Redesigning a nanobody against a Bacillaceae cupin domain protein

The target, a cupin domain-containing protein from Bacillaceae: MAIHVFDIEKDGVMTPIISKDARLIVGPHNGSVTATLNYVTLQPGEQNQPHSHSESEDTIFLLAGKGKAVDFTNGKEYDIEAGCVVHIPVGIKHTIQSTGDVPMVSVGGPCPPDYDLLRLCGMDVSPQAIRGEGRILNG

The starting nanobody: QVQLQESGGGLVQAGGSLRLSCAASGSISDKDIMTWYRQAPGKQREWVATMISGGIAFYASSVEGRFTLSRDNAKNTVYLQMNSLKPEDTAVYYCNLDRNGKDYWGQGTQVTVSS

A model of the two together, with the target as the first chain:
């Protein structure tokens, strides 16, 4: 195993199910076991699809723009802007809204990987069965 | 096991109104999260609006002020009142119920807004 260096423009894989402009940079497709990292852009007035991750935490660091994080599970919303980090526990249904006049840019992703979501994006990926069953290959 | 049936779609001129209905085959719990999505041909599915416990509703910015969610618990039905319709609102509208993380979907109802 060695250090991998990825370039967003060269190595980003479009995964446009939750957000139409989401680029998966690190994930199971390129050697990650326990992490994903996406580069996501939401244009002014856009929001991602309401969703939750049943087995993963999602952590999102805002690099630019402003908007809202909406927690549907608990009925709350939070103003967010560049420099904020949004931590979303397992099972919390949410959306991220871009409400400023410049694009909201963020990095983050579910950890461990959300394999069902990645397969819906067309990836042929399988979870590692490190949690007591050995390696599992999905057909 | 929940079955959802959308109705109320159709053809309408720009500026008009429609009310969509989503009827559930059983009781809708206050903890159920009810969502409307829409999908135009060749485009990704788009979130429209979500209703959570207590009748609290959230709207996509593109529809806020024009669309209103409501529910009738006696009929196990959620409504989407769509006013001031625009041609860009043309899509198949889908109802979704999220119960404890499990999604149930209707088959969709077509809304067409002519200019």
């Amino acid at each position: 195993m060695a250090i991998h260096v990825f370039d967003i423009e060269k190595d980003g894989v479009m995964t446009p199910i939750i957000s139409k402009d989401a680029r998966l940079i690190v994930g199971p497709h390129n050697g990650s076991v326990t992490a994903t990292l996406n580069y996501v852009t939401l244009q002014p007035g856009e929001q991602n699809q309401p969703h939750s991750h049943s087995e993963s935490e999602d952590t999102i660091f805002l690099l630019a723009g402003k908007g809202k994080a909406v927690d549907f599970t608990n009925g709350k919303e939070y103003d967010i802007e560049a420099g904020c980090v949004v931590h979303i526990p397992v099972g919390i249904k949410h959306t991220i809204q871009s409400t400023g006049d410049v694009p909201m840019v963020s990095v983050g992703g579910p950890c461990p990987p959300d394999y069902d979501l990645l397969r819906l994006c067309g990836m042929d990926v399988s979870p590692q069965a490190i949690r007591g069953e050995g390696r599992i290959l999905n057909g | 096991q929940v079955q959802l049936q959308e109705s109320g779609g159709g053809l309408v001129q720009a500026g008009g109104s429609l009310r969509l209905s989503c009827a559930a085959s059983g009781s809708i719990s206050d903890k159920d999260i009810m969502t409307w999505y829409r999908q135009a041909p060749g485009k990704q599915r788009e979130w429209v609006a979500t209703m959570i416990s207590g009748g609290i509703a959230f709207y996509a910015s593109s529809v806020e002020g024009r669309f209103t969610l409501s529910r009738d618990n006696a009929k196990n039905t959620v409504y989407l009142q769509m006013n001031s319709l625009k041609p860009e609102d043309t899509a198949v509208y889908y109802c979704n119920l999220d119960r404890n993380g499990k999604d149930y979907w209707g088959q969709g109802t077509q809304v067409t807004v002519s200019s």

The site spans target strands, including Val70 and Gly75 to Glu77, and loops carrying Pro50, Phe72 and Lys93. The nanobody meets it with its three CDR loops and its framework. Numbering runs sequentially along each chain rather than following an antibody scheme. All structures and binding outcomes here are computer predictions, not measurements. Each mutant is built from the working design, the best so far, and every mutation is in the nanobody.

The first mutant changes Phe58 to Ile and Asp103 to Trp. Phe58, in CDR2, rests on target Val70 and Phe72, while Asp103, in CDR3, grazes target Lys93. True or false: this mutant outperforms the starting design.

Prediction: false, it underperforms. No reliable complex emerges. Losing the flat ring or putting bulk in place of an acid near the lysine could be responsible.

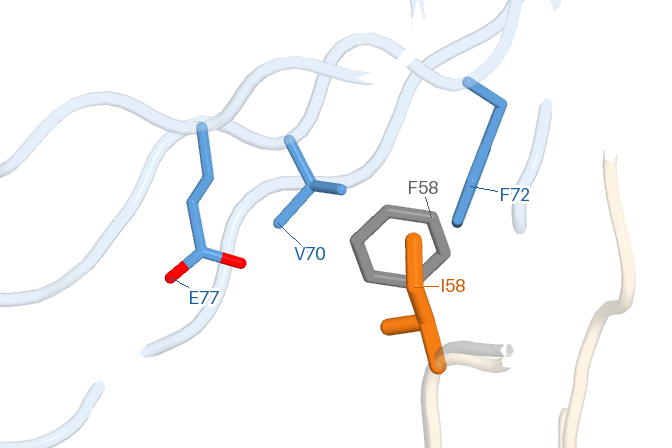
Phe58 to Ile, overlaid on the earlier pose near Val70, Phe72 and Glu77, with the old side chain gray, the new one orange and target residues blue. The close-ups each come from a single predicted structure, whose polar contacts are dashed; the discussion ignores those that don't recur across predictions.

The next changes Ser29 to Leu in CDR1 and Ile56 to Lys in CDR2. Neither original residue holds a steady target contact. Is binding diminished?

Prediction: no, it is enhanced, and both mutations carry forward. Lys56 hydrogen bonds to the backbone of target Gly75, though nanobody Ser61 loses its bond to target Gly45. Leu29 stays clear of the target, so the lysine's long polar reach is the likelier cause.

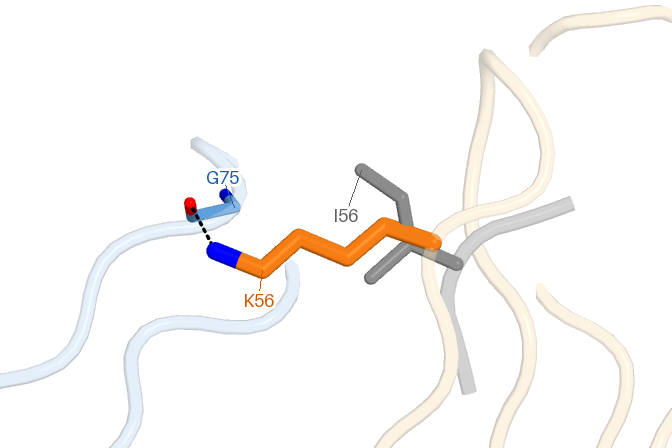
Ile56 to Lys beside target Gly75.

Now Ile52 changes to Val and Ala57 to Val, both in CDR2. Ile52 packs against target Phe72, and Ala57 has no lasting contact. Where does this mutant stand against the working design?

Prediction: far ahead, so both mutations stay. Val52 keeps the contact, Val57 makes none, and nanobody Ile33 now reaches Phe72 too. The loop may settle more snugly around the ring, but the contacts hardly explain so large a gain.

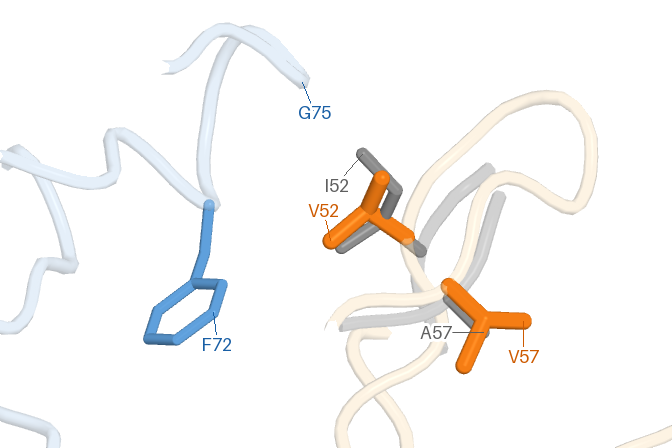
Ile52 to Val and Ala57 to Val near target Phe72 and Gly75.

Take Thr50 to Trp with Asp98 to Gly. Thr50 lies against target Phe72, and Asp98 packs and forms a salt bridge with target Lys93. True or false: this mutant binds better.

Prediction: false, it binds far worse, with no dependable pose. Tryptophan may overcrowd the space by Phe72, and glycine cannot pair with a charge.

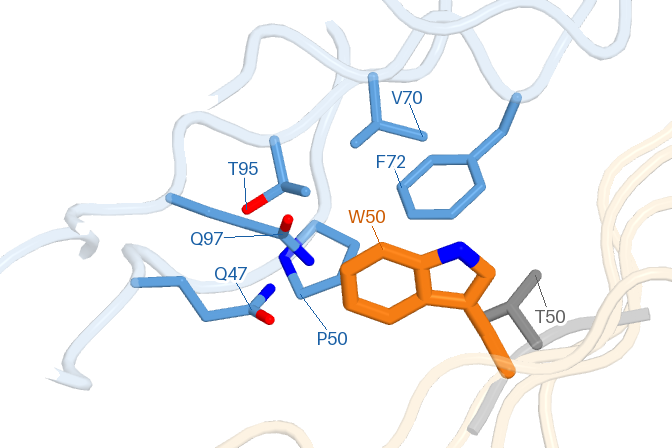
Thr50 to Trp among target Pro50, Val70, Phe72 and Thr95.

Consider Val52 to Thr with Phe58 to Leu. Val52 touches target Phe72, while Phe58 by now covers target Val70, Phe72 and Gly75 to Glu77. Does binding weaken?

Prediction: yes, greatly. Thr52 touches Phe72 and Gly75, but Leu58 retains only Phe72. Leucine is hydrophobic, yet apparently lacks the breadth to span the strands.

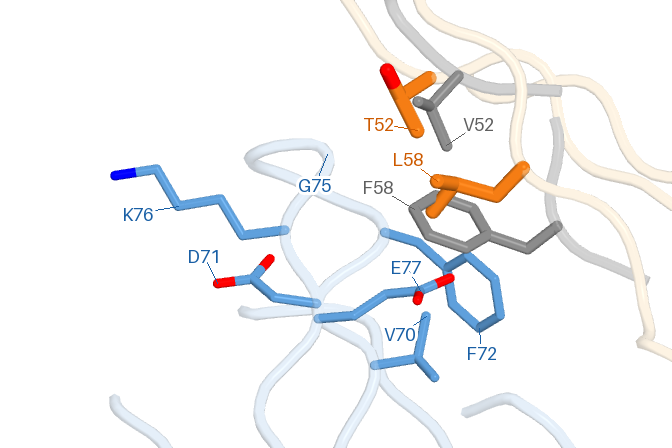
Phe58 to Leu and Val52 to Thr near target Val70, Phe72 and Gly75 to Glu77.

At the same positions, with the same starting contacts, try Val52 to Ile and Phe58 to Ala. How does this mutant compare?

Prediction: far behind, without a credible docked structure. A methyl group probably leaves the ring's patch bare, and restoring Ile52 may also undo part of the earlier gain.

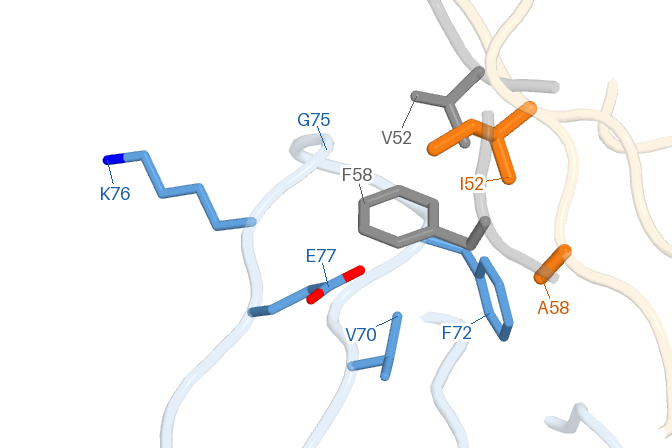
Phe58 to Ala and Val52 to Ile near target Val70, Phe72 and Gly75 to Glu77.

Another mutant pairs Ile33 to Arg with Asn96 to Ser. Ile33, in CDR1, sits against target Phe72 and Lys93, and Asn96 just brushes that lysine. True or false: it beats the working design.

Prediction: false, it does far worse, and its placement is uncertain. Arginine would bring positive charge beside Lys93, a plausible source of repulsion.

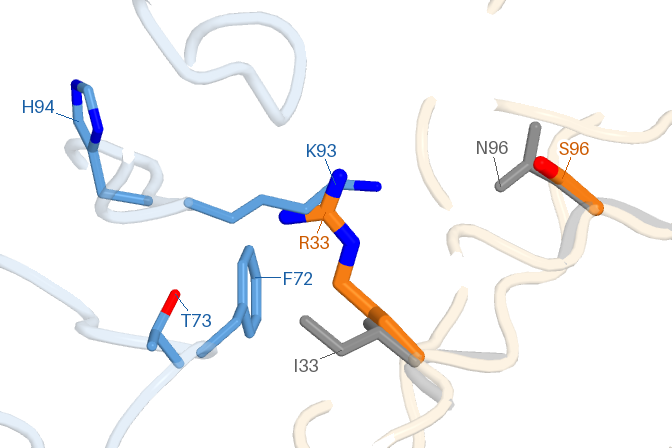
Ile33 to Arg and Asn96 to Ser, overlaid on the earlier pose near target Phe72 and Lys93.

Next come Asp98 to Trp and Asp103 to Tyr. In the working design, both aspartates form salt bridges with target Lys93. Is binding reduced?

Prediction: yes, sharply, and no convincing pose is found. Aromatic rings can lie against a lysine, but here they seem a poor substitute for opposite charge.

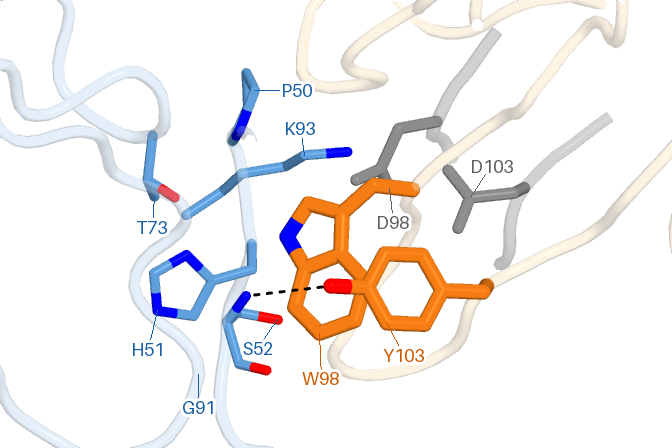
Asp98 to Trp and Asp103 to Tyr near target Pro50 and Lys93.

Now try Ile33 to Pro with Thr50 to Ala. Both original residues contact target Phe72, and Ile33 also meets Lys93. Where does this mutant land?

Prediction: far behind. Both replacements still touch Phe72, and Pro33 also meets target Thr73 and Lys93, but the pose shifts. In the framework, Trp47 leaves Phe72, Arg45 loses its bond to target Gln49, and Tyr37 trades packing for hydrogen bonds. The smaller side chains may seat the nanobody less well.

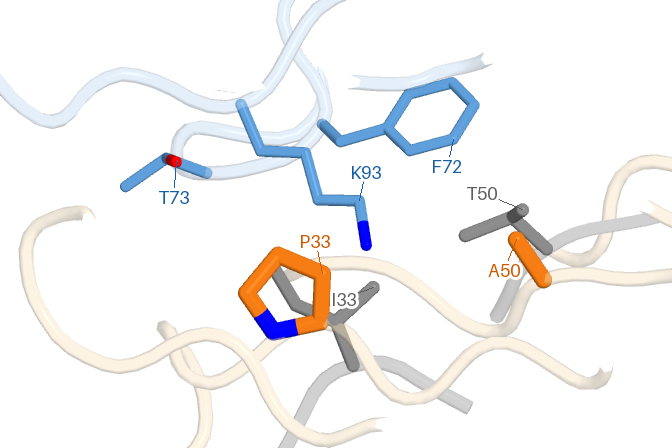
Ile33 to Pro and Thr50 to Ala near target Phe72, Thr73 and Lys93.

This mutant combines Ile33 to Leu, Ser53 to Lys and Asn100 to Asp. Only Ile33 has steady contacts, with target Phe72 and Lys93. True or false: binding improves.

Prediction: true, and all three mutations join the working design. Leu33 keeps the same partners, while Lys53 and Asp100 engage none. Leucine may fit better, but the contacts do not reveal which change helps.

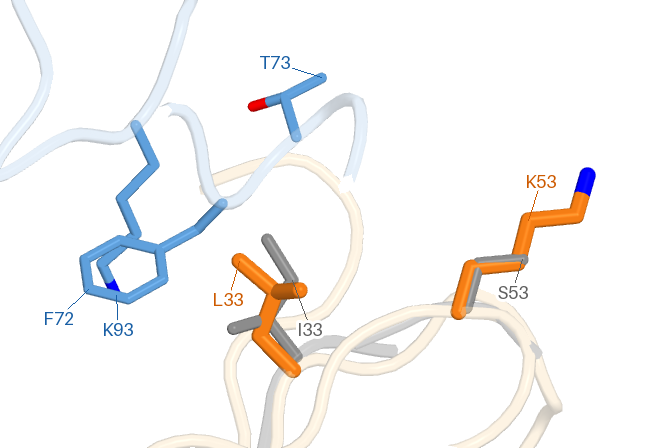
Ile33 to Leu and Ser53 to Lys near target Phe72, Thr73 and Lys93.

Take Phe58 to Val with Tyr59 to Phe. Phe58 spans target Val70, Phe72 and Gly75 to Glu77, and the backbone of Tyr59 hydrogen bonds to target Gln97. Does binding suffer?

Prediction: yes, severely. Phe59 preserves the backbone bond and Val52 picks up Gly75, but Val58 reaches only Val70. Lost coverage is the likely cost.

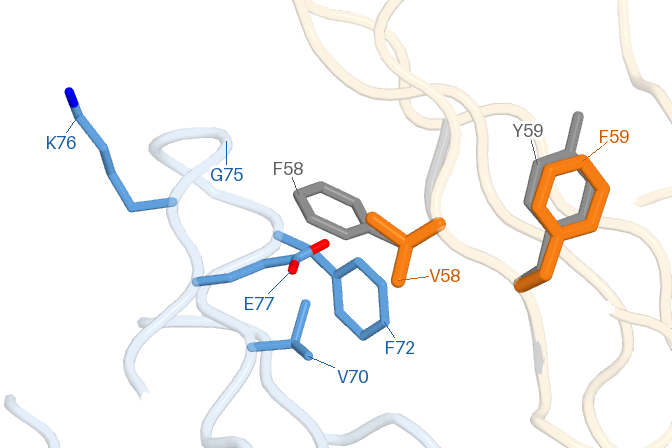
Phe58 to Val and Tyr59 to Phe near target Val70, Phe72 and Gly75 to Glu77.

Consider Val52 to Ile, Phe58 to Tyr and Asp103 to Asn. Val52 touches target Phe72, Phe58 covers its usual patch, and Asp103 pairs with target Lys93. How does this mutant rank?

Prediction: far behind. Ile52 adds a Gly75 contact, and target Glu77 gains a hydrogen bond from Tyr58 and a salt bridge from Lys56. However, neutral Asn103 only skims Lys93, and framework contacts with target Pro16, Gln49 and Pro50 are lost. These losses seem to outweigh the new bonds.

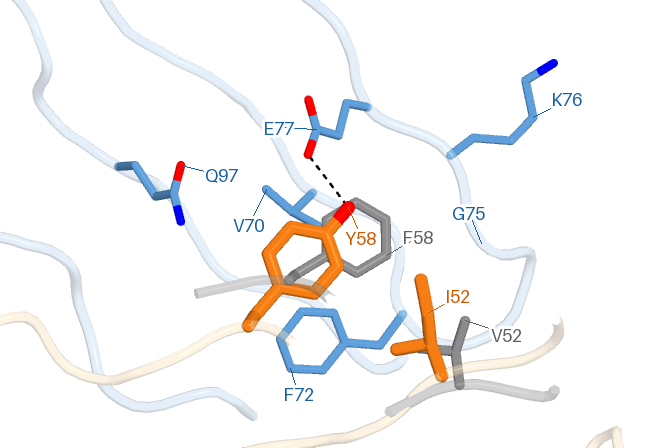
Phe58 to Tyr and Val52 to Ile near target Val70, Phe72 and Glu77.

Now Phe58 changes to Val, Asn96 to Ser and Asp98 to Glu. Phe58 lies across the strands, Asn96 grazes target Lys93, and Asp98 both packs and pairs with it. True or false: this mutant comes out ahead.

Prediction: false, it trails badly. Val58 touches only Val70 and Phe72, and Ser96 has no steady partner. Glu98 keeps the salt bridge without the packing, while Asp103 loses its bridge and Lys56 its Gly75 bond. Both the missing ring and the longer acid may contribute.

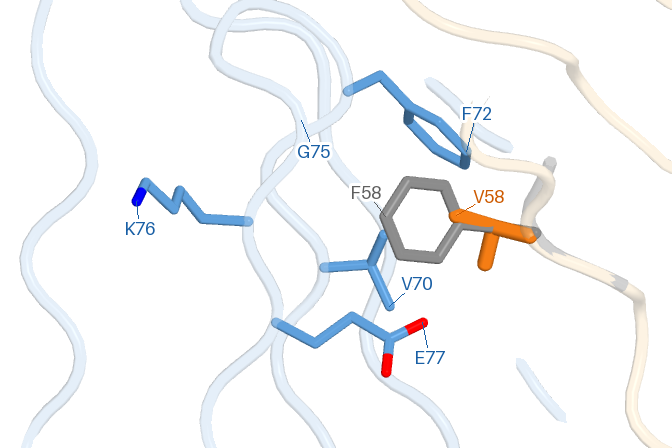
Phe58 to Val near target Val70, Phe72 and Gly75 to Glu77.

Try Leu33 to Gln with Lys56 to Asn. Leu33 nestles against target Phe72 and Lys93, and Lys56 bonds to the target's Gly75 backbone. Is binding diminished?

Prediction: yes. Gln33 hydrogen bonds to Lys93 but gives up the packing, and Asp103 loses its salt bridge. Asn56 scarcely reaches Gly75. Position 33 appears to prefer a hydrocarbon side chain, and asparagine may be too short at 56.

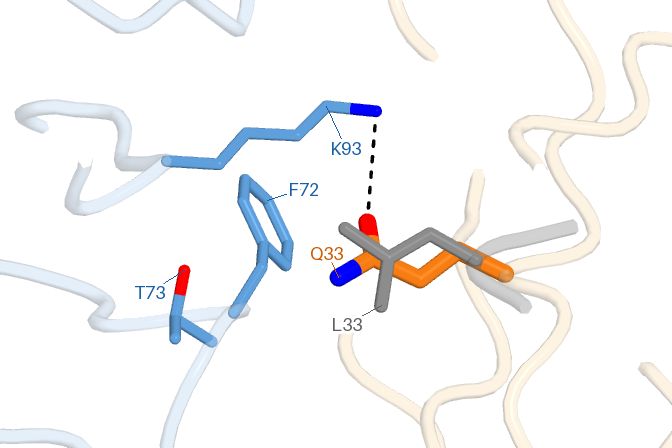
Leu33 to Gln near target Phe72, Thr73 and Lys93.

Consider Phe58 to Tyr with Tyr59 to Phe. Phe58 covers its patch around target Val70, and Tyr59 bonds through its backbone to target Gln97. Where does this mutant stand?

Prediction: behind the working design. Phe59 keeps its bond. Tyr58 packs against Val70, Phe72 and Glu77 and hydrogen bonds to the backbones of Gly75 and Lys76, while Lys56 loses its Gly75 bond. The added hydroxyl may compete with the lysine.

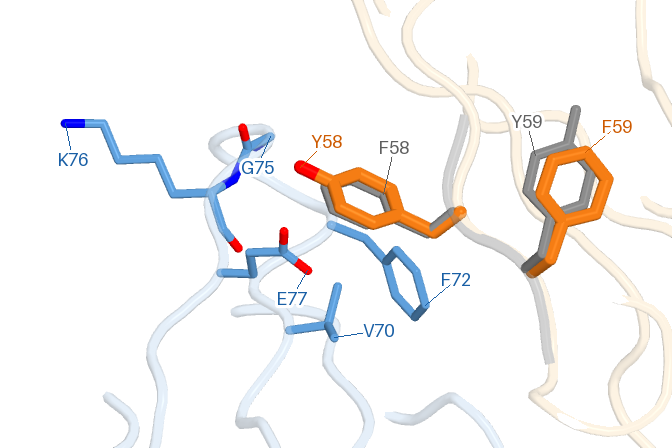
Phe58 to Tyr and Tyr59 to Phe near target Val70, Phe72 and Gly75 to Glu77.

The best design carries Leu29, Leu33, Val52, Lys53, Lys56, Val57 and Asp100. Its interface is confidently modelled, and it is predicted to bind far better than the starting nanobody.

Its sequence: QVQLQESGGGLVQAGGSLRLSCAASGSILDKDLMTWYRQAPGKQREWVATMVKGGKVFYASSVEGRFTLSRDNAKNTVYLQMNSLKPEDTAVYYCNLDRDGKDYWGQGTQVTVSS

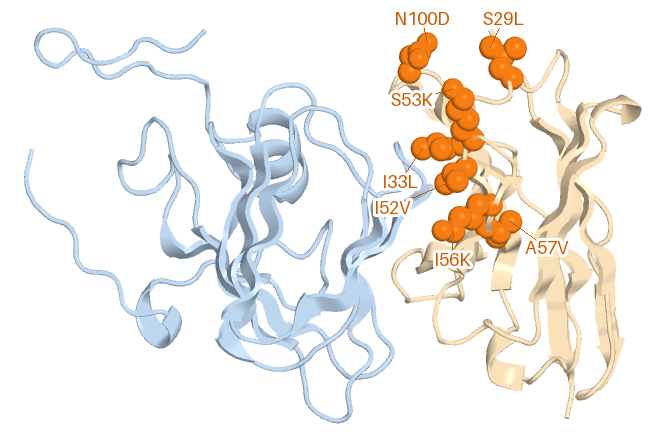
The final complex, with the target pale blue, the nanobody pale orange and the changed side chains as orange spheres.

The predictions favor a close, mostly hydrophobic fit around target Phe72, supplied by nanobody Leu33, Trp47, Thr50, Val52 and Phe58. They favor aspartates at 98 and 103 facing target Lys93, and a long hydrogen bond donor at 56 reaching target Gly75. Framework Tyr37, Gln44 and Arg45 hold target Pro50, Pro16 and Gln49, respectively.

Because mutations always come in groups, individual preferences remain inferences. The most consistent is to keep Phe58, since every mutant with a smaller residue or tyrosine there falls behind. The predictions also argue against polar residues or proline at 33, a much larger or smaller residue at 50, removing the acids beside Lys93, and gaining hydrogen bonds at the expense of packing.